The surface that this antibody Fv covers on the bacterial UPF0102 protein UY78_C0012G0010 is an arginine-rich helix, together with a neighbouring strand and loops. All structures and outcomes described here are computed predictions, and none comes from an assay.

Target: MPSPKRQIGDLGEGVACKYLETKGFRILERNYLRKWGEIDIVAEKAKTLYFVEVKTVSREPREMAASPISRGEPGSGHRPEENVHYRKVQRLRRAIQTYILDRKIKDSQEWQFDIVCVYLDEANKKAKVEVLENIIL

Starting design: VH: QITLKESGPTLVKPTQTLTLTCTVSGFSVSYHEVNWIRQPPGKALEWLGVIYYNDYKYYNAAFMSRLTITKDNSKNQVVLTMNNMDPVDTATYYCARLSLKNLVGGFAYWGQGTLVTVSS VL: DIQMTQSPSSLSASVGDRVTITCKASQDIEDYLAWYQQKPGKAPKLLIYDASRRFTGVPDRFSGSGYGTDFTFTISSLQPEDIATYFCQQNYDIPLTFGQGTKLEIK

In silico complex, binder last:
Amino acid sequence: MPSPKRQIGDLGEGVACKYLETKGFRILERNYLRKWGEIDIVAEKAKTLYFVEVKTVSREPREMAASPISRGEPGSGHRPEENVHYRKVQRLRRAIQTYILDRKIKDSQEWQFDIVCVYLDEANKKAKVEVLENIIL
Amino acid sequence: QITLKESGPTLVKPTQTLTLTCTVSGFSVSYHEVNWIRQPPGKALEWLGVIYYNDYKYYNAAFMSRLTITKDNSKNQVVLTMNNMDPVDTATYYCARLSLKNLVGGFAYWGQGTLVTVSS
Amino acid sequence: DIQMTQSPSSLSASVGDRVTITCKASQDIEDYLAWYQQKPGKAPKLLIYDASRRFTGVPDRFSGSGYGTDFTFTISSLQPEDIATYFCQQNYDIPLTFGQGTKLEIK
């Protein structure tokens, strides 16, 4: 059985995929895993490839204060993108490199890396999605 | 076409604060990280820290107590501030970019460097 | 911190010679290792990344190998313009750390 953390992450990835589809993306692959790293979602829109990392934050309905969810507000504590470690960035670079080779993607193919932050409120059955576009690792 | 250039004082007295500016062109600090690296004369390079697109920072713990890295997106500049300079801090200071978008695992882009001498 | 130890610290060789420089990491860094060339008064120049991948525009005579803790940099046929200091750098974890360098001279 998957752990509670695993189940929350799987739910977050599902939310992210649905969100991307409503925005016109086509999901090509999920959970591309290699020895050196993992890509959560590979998607396509308008002839551009999107390599997506999904960050999920579960907030149980306890005495939670409202958090600002604002684009470009760094250092707001516990934001999913603030947990990106240098080593994970390097492994993601290697995973993208491997994907491009495995799928024989041309050097001229435009691509970018996005982070999709999913904020879950399981008790109220709500989710908020924030996208950080074109992150340069 | 990518360039980085360090600027600031070349002579600093002990205990003073060093401020260096890295001015970049051909890319935006709104989307790319910038590292600061120094090299004491005749010695190994020392990584000082990095600032990412979203202002997240990592500092080398050996310098963390007196080191600050900031940026100004509108000027396309990254600023290094190092307090309480000592003669052992005499070094050539570089700003550099790790070229992850090109899937390169190394510093592909360096400024020309600026020598900072700390003496009375 | 991950320490990078190079050997030798200096080396003198003739044009056409095969030159080998080694770099040892104090812990397993897989293949997250780069090699640089630095000429006096100049910024470093990236030659090799991911232990064995040649950076764009770098001549075929430069190569690298290794995995884990032991890494080797080779110049297959030394040229006069290769006079420089060469050093390794790990980018497995922060702080990013560099070898002390190998000064290469032509006899």

Binder residues are marked heavy or light, and unmarked residues belong to the target. Numbering is sequential along each chain. Each trial mutates the template, meaning the best design so far.

Trial 1 pairs heavy Tyr53Asn with light Glu30Asp. The tyrosine rests on Ile135, and the glutamate forms a salt bridge with Arg91. If tested, the pair should come out level with the template. The pose shifts and the asparagine hydrogen-bonds to Asn134, while the shorter acid loses its bridge, so gains may offset losses.

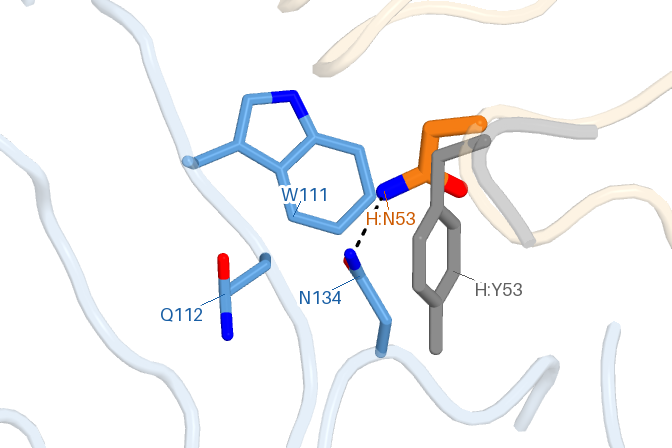
Heavy Tyr53Asn near Trp111, Gln112 and Asn134, with the old binder laid onto the new pose (old side chain gray, new orange, target residues blue). Throughout, dashed lines are the polar contacts of just the one model drawn; the text goes by what most predictions agree on, which may be fewer bonds.

Trial 2 makes light Asn91Ser in CDR-L3, where the asparagine grazes Tyr86 and Gln90. Predicted affinity is essentially unchanged. The serine's backbone hydrogen-bonds to both, perhaps balancing the loss of light Asp50's bridge to Arg93.

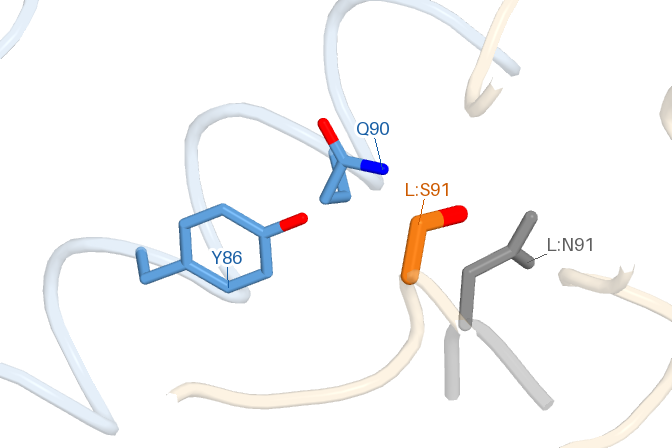
Light Asn91Ser beside Tyr86 and Gln90.

Trial 3 combines heavy Val104Leu, at a CDR-H3 position that brushes Arg93, with light Tyr32Asp, which removes a CDR-L1 ring lying against Gln90 and Arg94. The mutant is predicted to be strongly affinity-reducing. No reliable pose emerges to explain why.

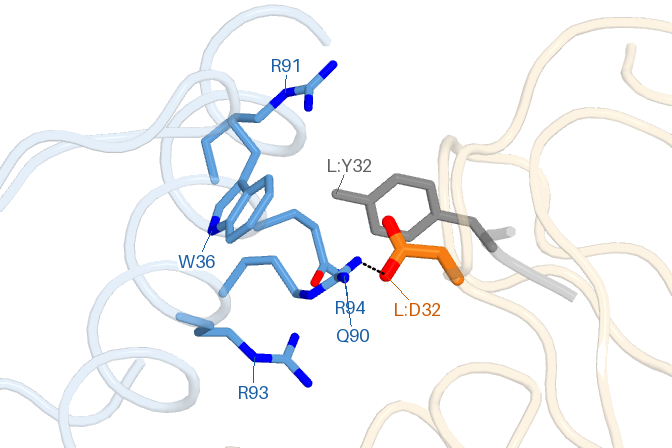
Light Tyr32Asp with Gln90, Arg93 and Arg94.

Trial 4 takes light Tyr32Asp alone, removing the same ring from Gln90 and Arg94. In the model it underperforms the template. The aspartate bridges to Arg94, but light Asp93 loses its bridge to Arg87, and charge appears a poor substitute for the ring's packing. The milder loss suggests that heavy Val104Leu adds to the harm in trial 3.

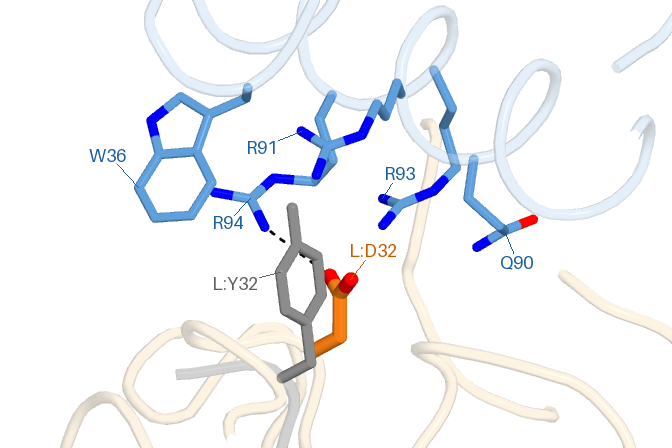
Light Tyr32Asp near Trp36, Gln90 and Arg94.

Trial 5 joins heavy Tyr52Phe and heavy Val104Glu, whose original residues skim Tyr86 and Arg93 respectively. The computed effect on binding is a reduction. An acid near an arginine looks attractive, but the pose is too uncertain to interpret, and neither mutation can be singled out.

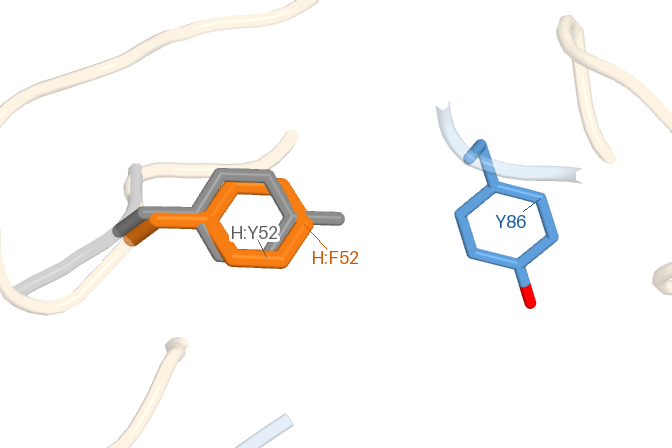
Heavy Tyr52Phe beside Tyr86, with the variant laid onto the earlier pose.

Trial 6 couples heavy Tyr31Arg, at the edge of Ile136, with light Tyr32Asp, again giving up the ring on Gln90 and Arg94. In sum, the prediction is a setback. The pose is unresolved, though the light mutation could by itself account for the loss.

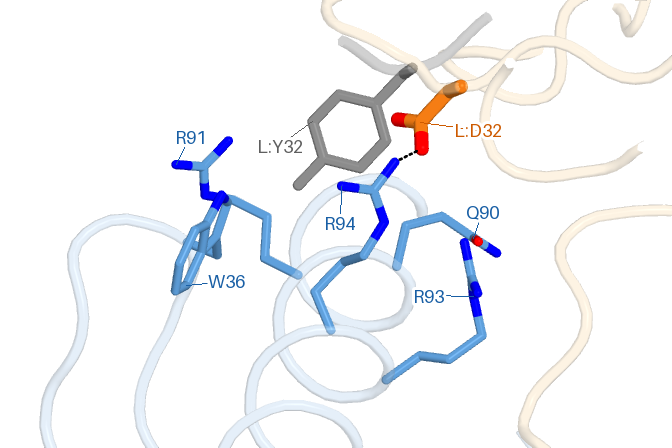
Light Tyr32Asp with Gln90, Arg91 and Arg94.

Trial 7 combines heavy Tyr53Ser, removing the CDR-H2 ring on Ile135, with light Asn91Ser beside Tyr86 and Gln90. If tested, it should come out ahead, and it becomes the template. The binder shifts: heavy Ser53 just reaches Leu137, heavy Leu100 settles against Ile100 and Asp107, and the backbone of light Ser91 bonds to Gln90. Since the light mutation alone is neutral, the small heavy serine probably permits this seating, alone or with its partner.

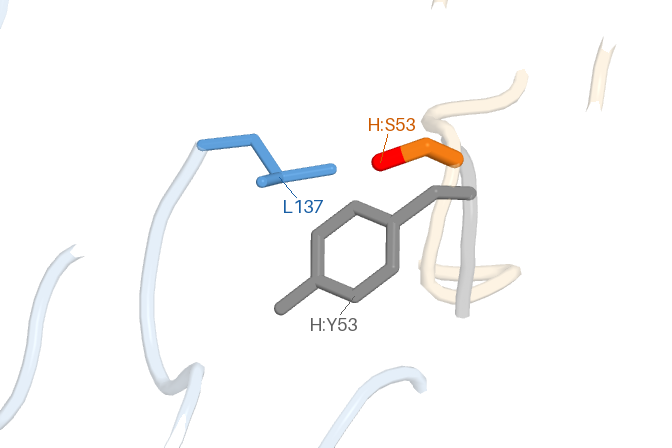
Heavy Tyr53Ser near Leu137, with the old binder laid onto the new pose.

Trial 8 makes heavy Tyr58Gln and light Tyr92Glu, replacing rings that lie on Tyr86 and Arg87 respectively. Predicted affinity turns out lower. The glutamate bridges to Arg87, but the glutamine hardly reaches Tyr86, so lost aromatic packing may outweigh the added charge pair.

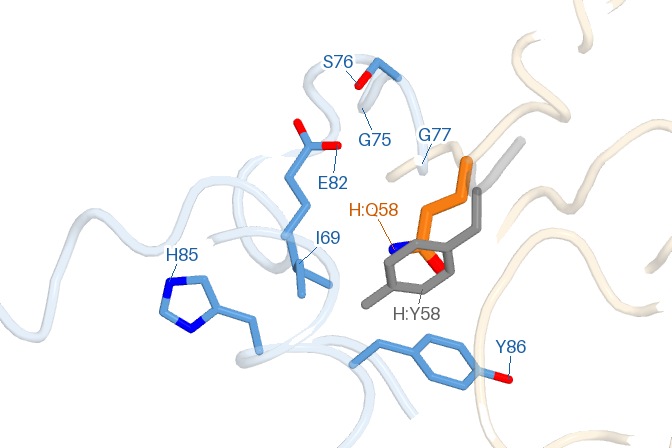
Heavy Tyr58Gln near Glu82, His85 and Tyr86.

Trial 9 pairs heavy Tyr56Val with heavy Leu103Trp. The tyrosine covers Gly72 and Glu73, while the leucine nestles among Arg93, Ile96, Gln97 and Trp111, its backbone bonded to Arg93 and Gln97. The mutant is predicted to be sharply affinity-reducing. The valine has no stable contact, and the tryptophan keeps only packing against Arg93. The indole is plausibly too large for the site, although both mutations may contribute.

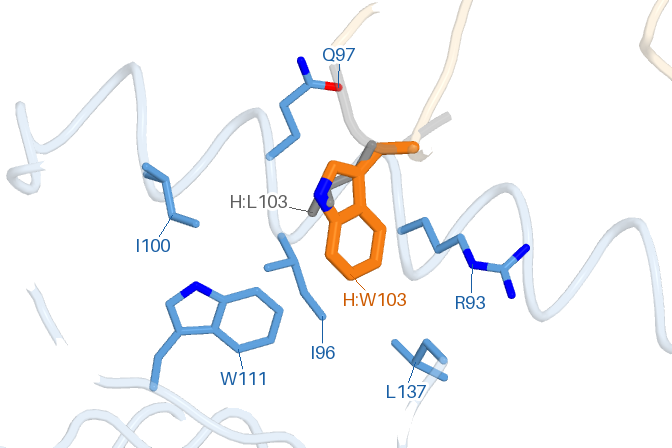
Heavy Leu103Trp with Arg93, Ile96, Gln97 and Trp111.

Trial 10 makes heavy Tyr56Leu, again removing the ring on Gly72 and Glu73, and heavy Asn102Ile, on the fringe of Gln97. In the model it matches the template. The leucine merely grazes Val89 and the isoleucine Gln97. The ring thus seems dispensable, which points toward the tryptophan as the main difficulty in trial 9.

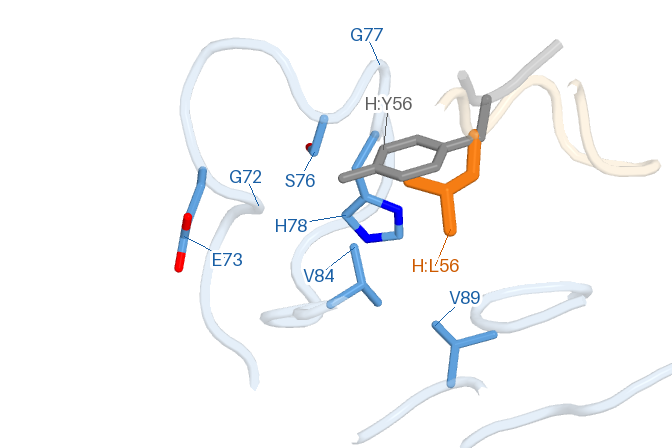
Heavy Tyr56Leu near Gly72, Glu73 and Val89.

Trial 11 makes heavy Leu98Val, shortening a CDR-H3 residue in faint contact with Arg93. The computed effect on binding is an improvement, and the mutation joins the template. The valine's contact is equally faint, while heavy Tyr58 gains packing on Glu82. Direct contacts do not explain the gain, which may reflect how the loop sits.

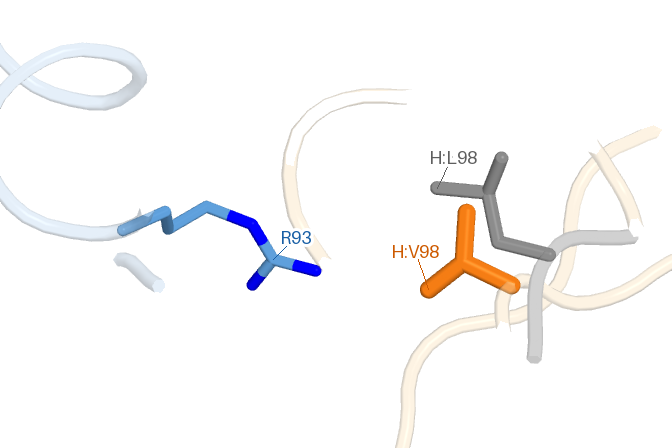
Heavy Leu98Val beside Arg93.

Trial 12 combines light Asp31Trp and light Asp50Gln. Both aspartates bridge to Arg94, and the second also hydrogen-bonds to Gln97. Overall, the predicted change is neutral. The tryptophan lies against Trp36 and Arg94 and the glutamine keeps the Gln97 bond, so packing may compensate for the lost charge pairs.

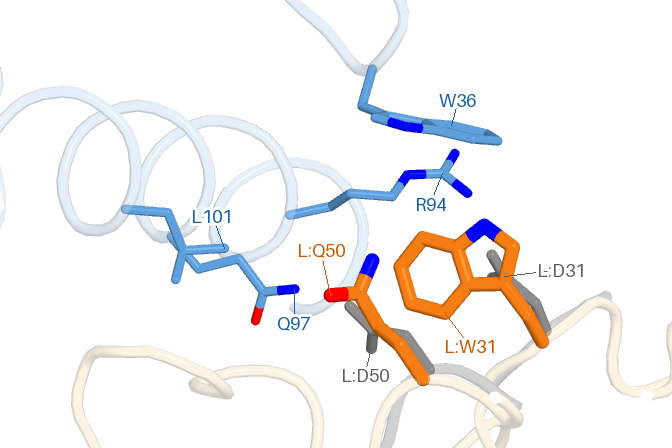
Light Asp31Trp and light Asp50Gln with Trp36, Arg94 and Gln97.

Trial 13 takes heavy Tyr31Arg alone. This CDR-H1 tyrosine now rests on Thr48, Glu110 and Trp111, with a backbone bond to the last. If tested, the mutant should finish level with the template. The arginine bridges to Glu110 and bonds to Gln112, apparently an even exchange of packing for polar contacts.

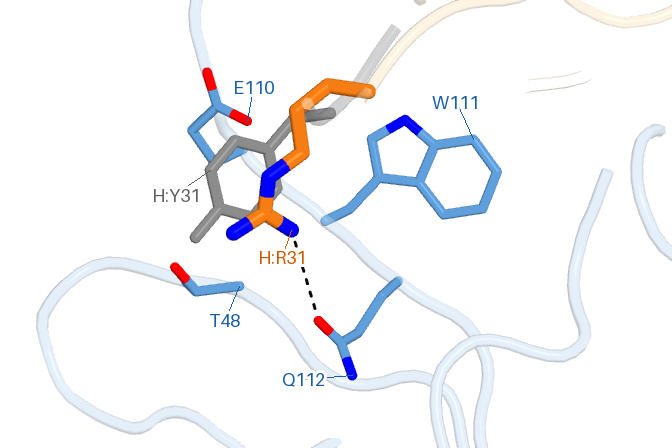
Heavy Tyr31Arg among Thr48, Glu110, Trp111 and Gln112.

Trial 14 makes heavy Val104Pro. The valine now sits against Gln90, Arg93 and Arg94, its backbone bonded to Gln90 and Gln97. Expected affinity stays about the same. Proline, which has no amide hydrogen, loses the Gln97 bond but keeps the other, and its compact ring seems to compensate by packing along the helix.

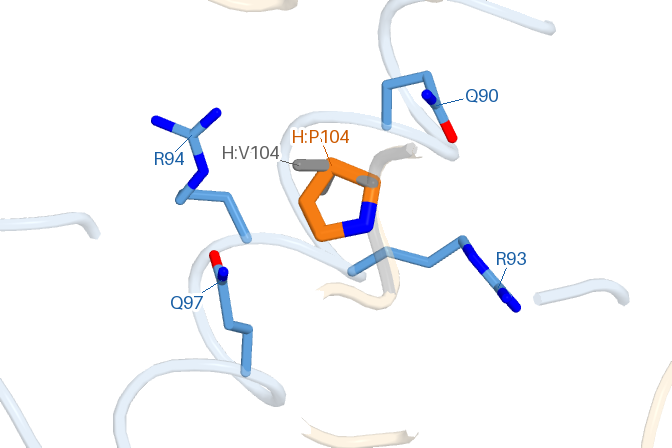
Heavy Val104Pro with Gln90, Arg93, Arg94 and Gln97.

Trial 15 pairs heavy Tyr109Leu with light Asp93Leu. The tyrosine touches and hydrogen-bonds to Asp107, and the aspartate bonds to Asn83 and bridges to Arg87. The prediction classes the mutant as affinity-reducing. The heavy leucine scarcely reaches Asp107, and the light one retains only packing. Lost polar bonds are the likely cost, though neither site is isolated.

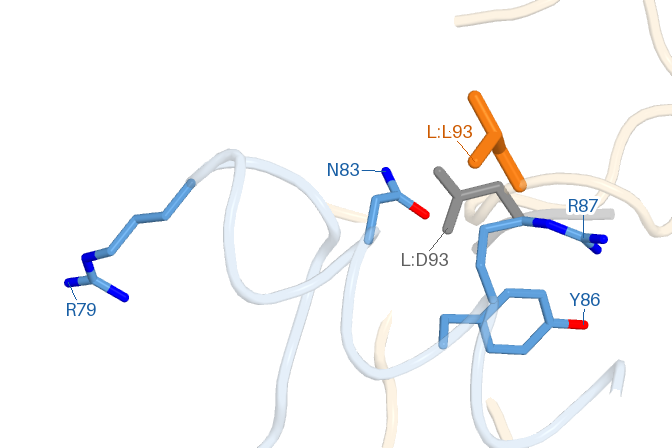
Light Asp93Leu near Asn83, Tyr86 and Arg87.

Trial 16 makes heavy Lys101Glu and heavy Asn102Ser. The lysine leans on Leu101 and bonds through its backbone to Gln97, which the asparagine only brushes. In the model the pair outperforms the template and is carried forward. Both positions keep the same contacts, leaving the gain unexplained, though a more negative loop may suit the arginine-rich helix.

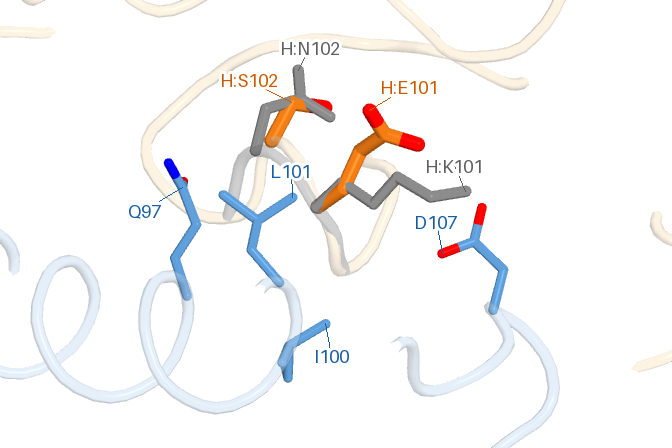
Heavy Lys101Glu and heavy Asn102Ser near Gln97, Ile100, Leu101 and Asp107.

The best design overall carries heavy Tyr53Ser, heavy Leu98Val, heavy Lys101Glu, heavy Asn102Ser and light Asn91Ser. It is predicted to bind far better than the start, with a confidently modelled interface.

Final design: VH: QITLKESGPTLVKPTQTLTLTCTVSGFSVSYHEVNWIRQPPGKALEWLGVIYSNDYKYYNAAFMSRLTITKDNSKNQVVLTMNNMDPVDTATYYCARVSLESLVGGFAYWGQGTLVTVSS VL: DIQMTQSPSSLSASVGDRVTITCKASQDIEDYLAWYQQKPGKAPKLLIYDASRRFTGVPDRFSGSGYGTDFTFTISSLQPEDIATYFCQQSYDIPLTFGQGTKLEIK

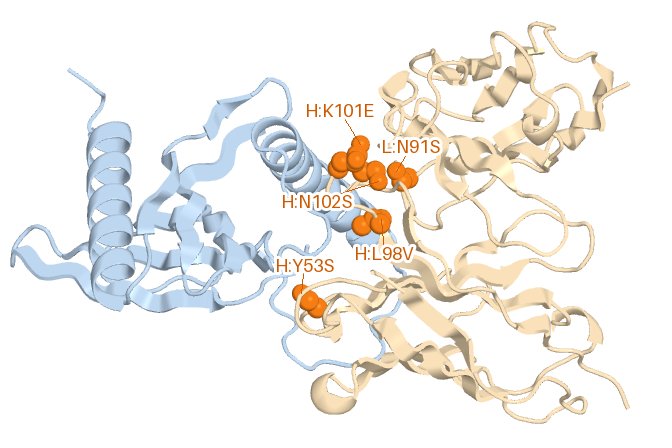
The final complex, with the target pale blue, the binder pale orange and side chains that differ from the start as orange spheres.

The predictions favor a binder that lays CDR-H3 along the target helix. Heavy Leu103 fits against Ile96 and Trp111, heavy Leu100 meets Ile100, and a compact valine or proline at heavy 104 offers its backbone to Gln90. Complementary polar groups surround this core: heavy Glu33 pairs with Arg93, light Asp31 and light Asp50 with Arg94, light Asp93 with Asn83, and heavy Arg97 and heavy Tyr109 with Asp107. Rings at heavy 58 and light 92 cover Tyr86 and Arg87.

They also favor valine at heavy 98, serines together at heavy 53 and light 91, and glutamate with serine at heavy 101 and 102. Heavy 31 and 56 tolerate some change, as do the two acids facing Arg94 when packing replaces their charge. The predictions argue against aspartate at light 32 and, on the less certain evidence of paired mutations, against extra bulk at heavy 103 or 104, leucines in place of the polar partners of Asp107 and Asn83, and giving up the rings on Tyr86 and Arg87 for polar side chains, even when a new salt bridge results.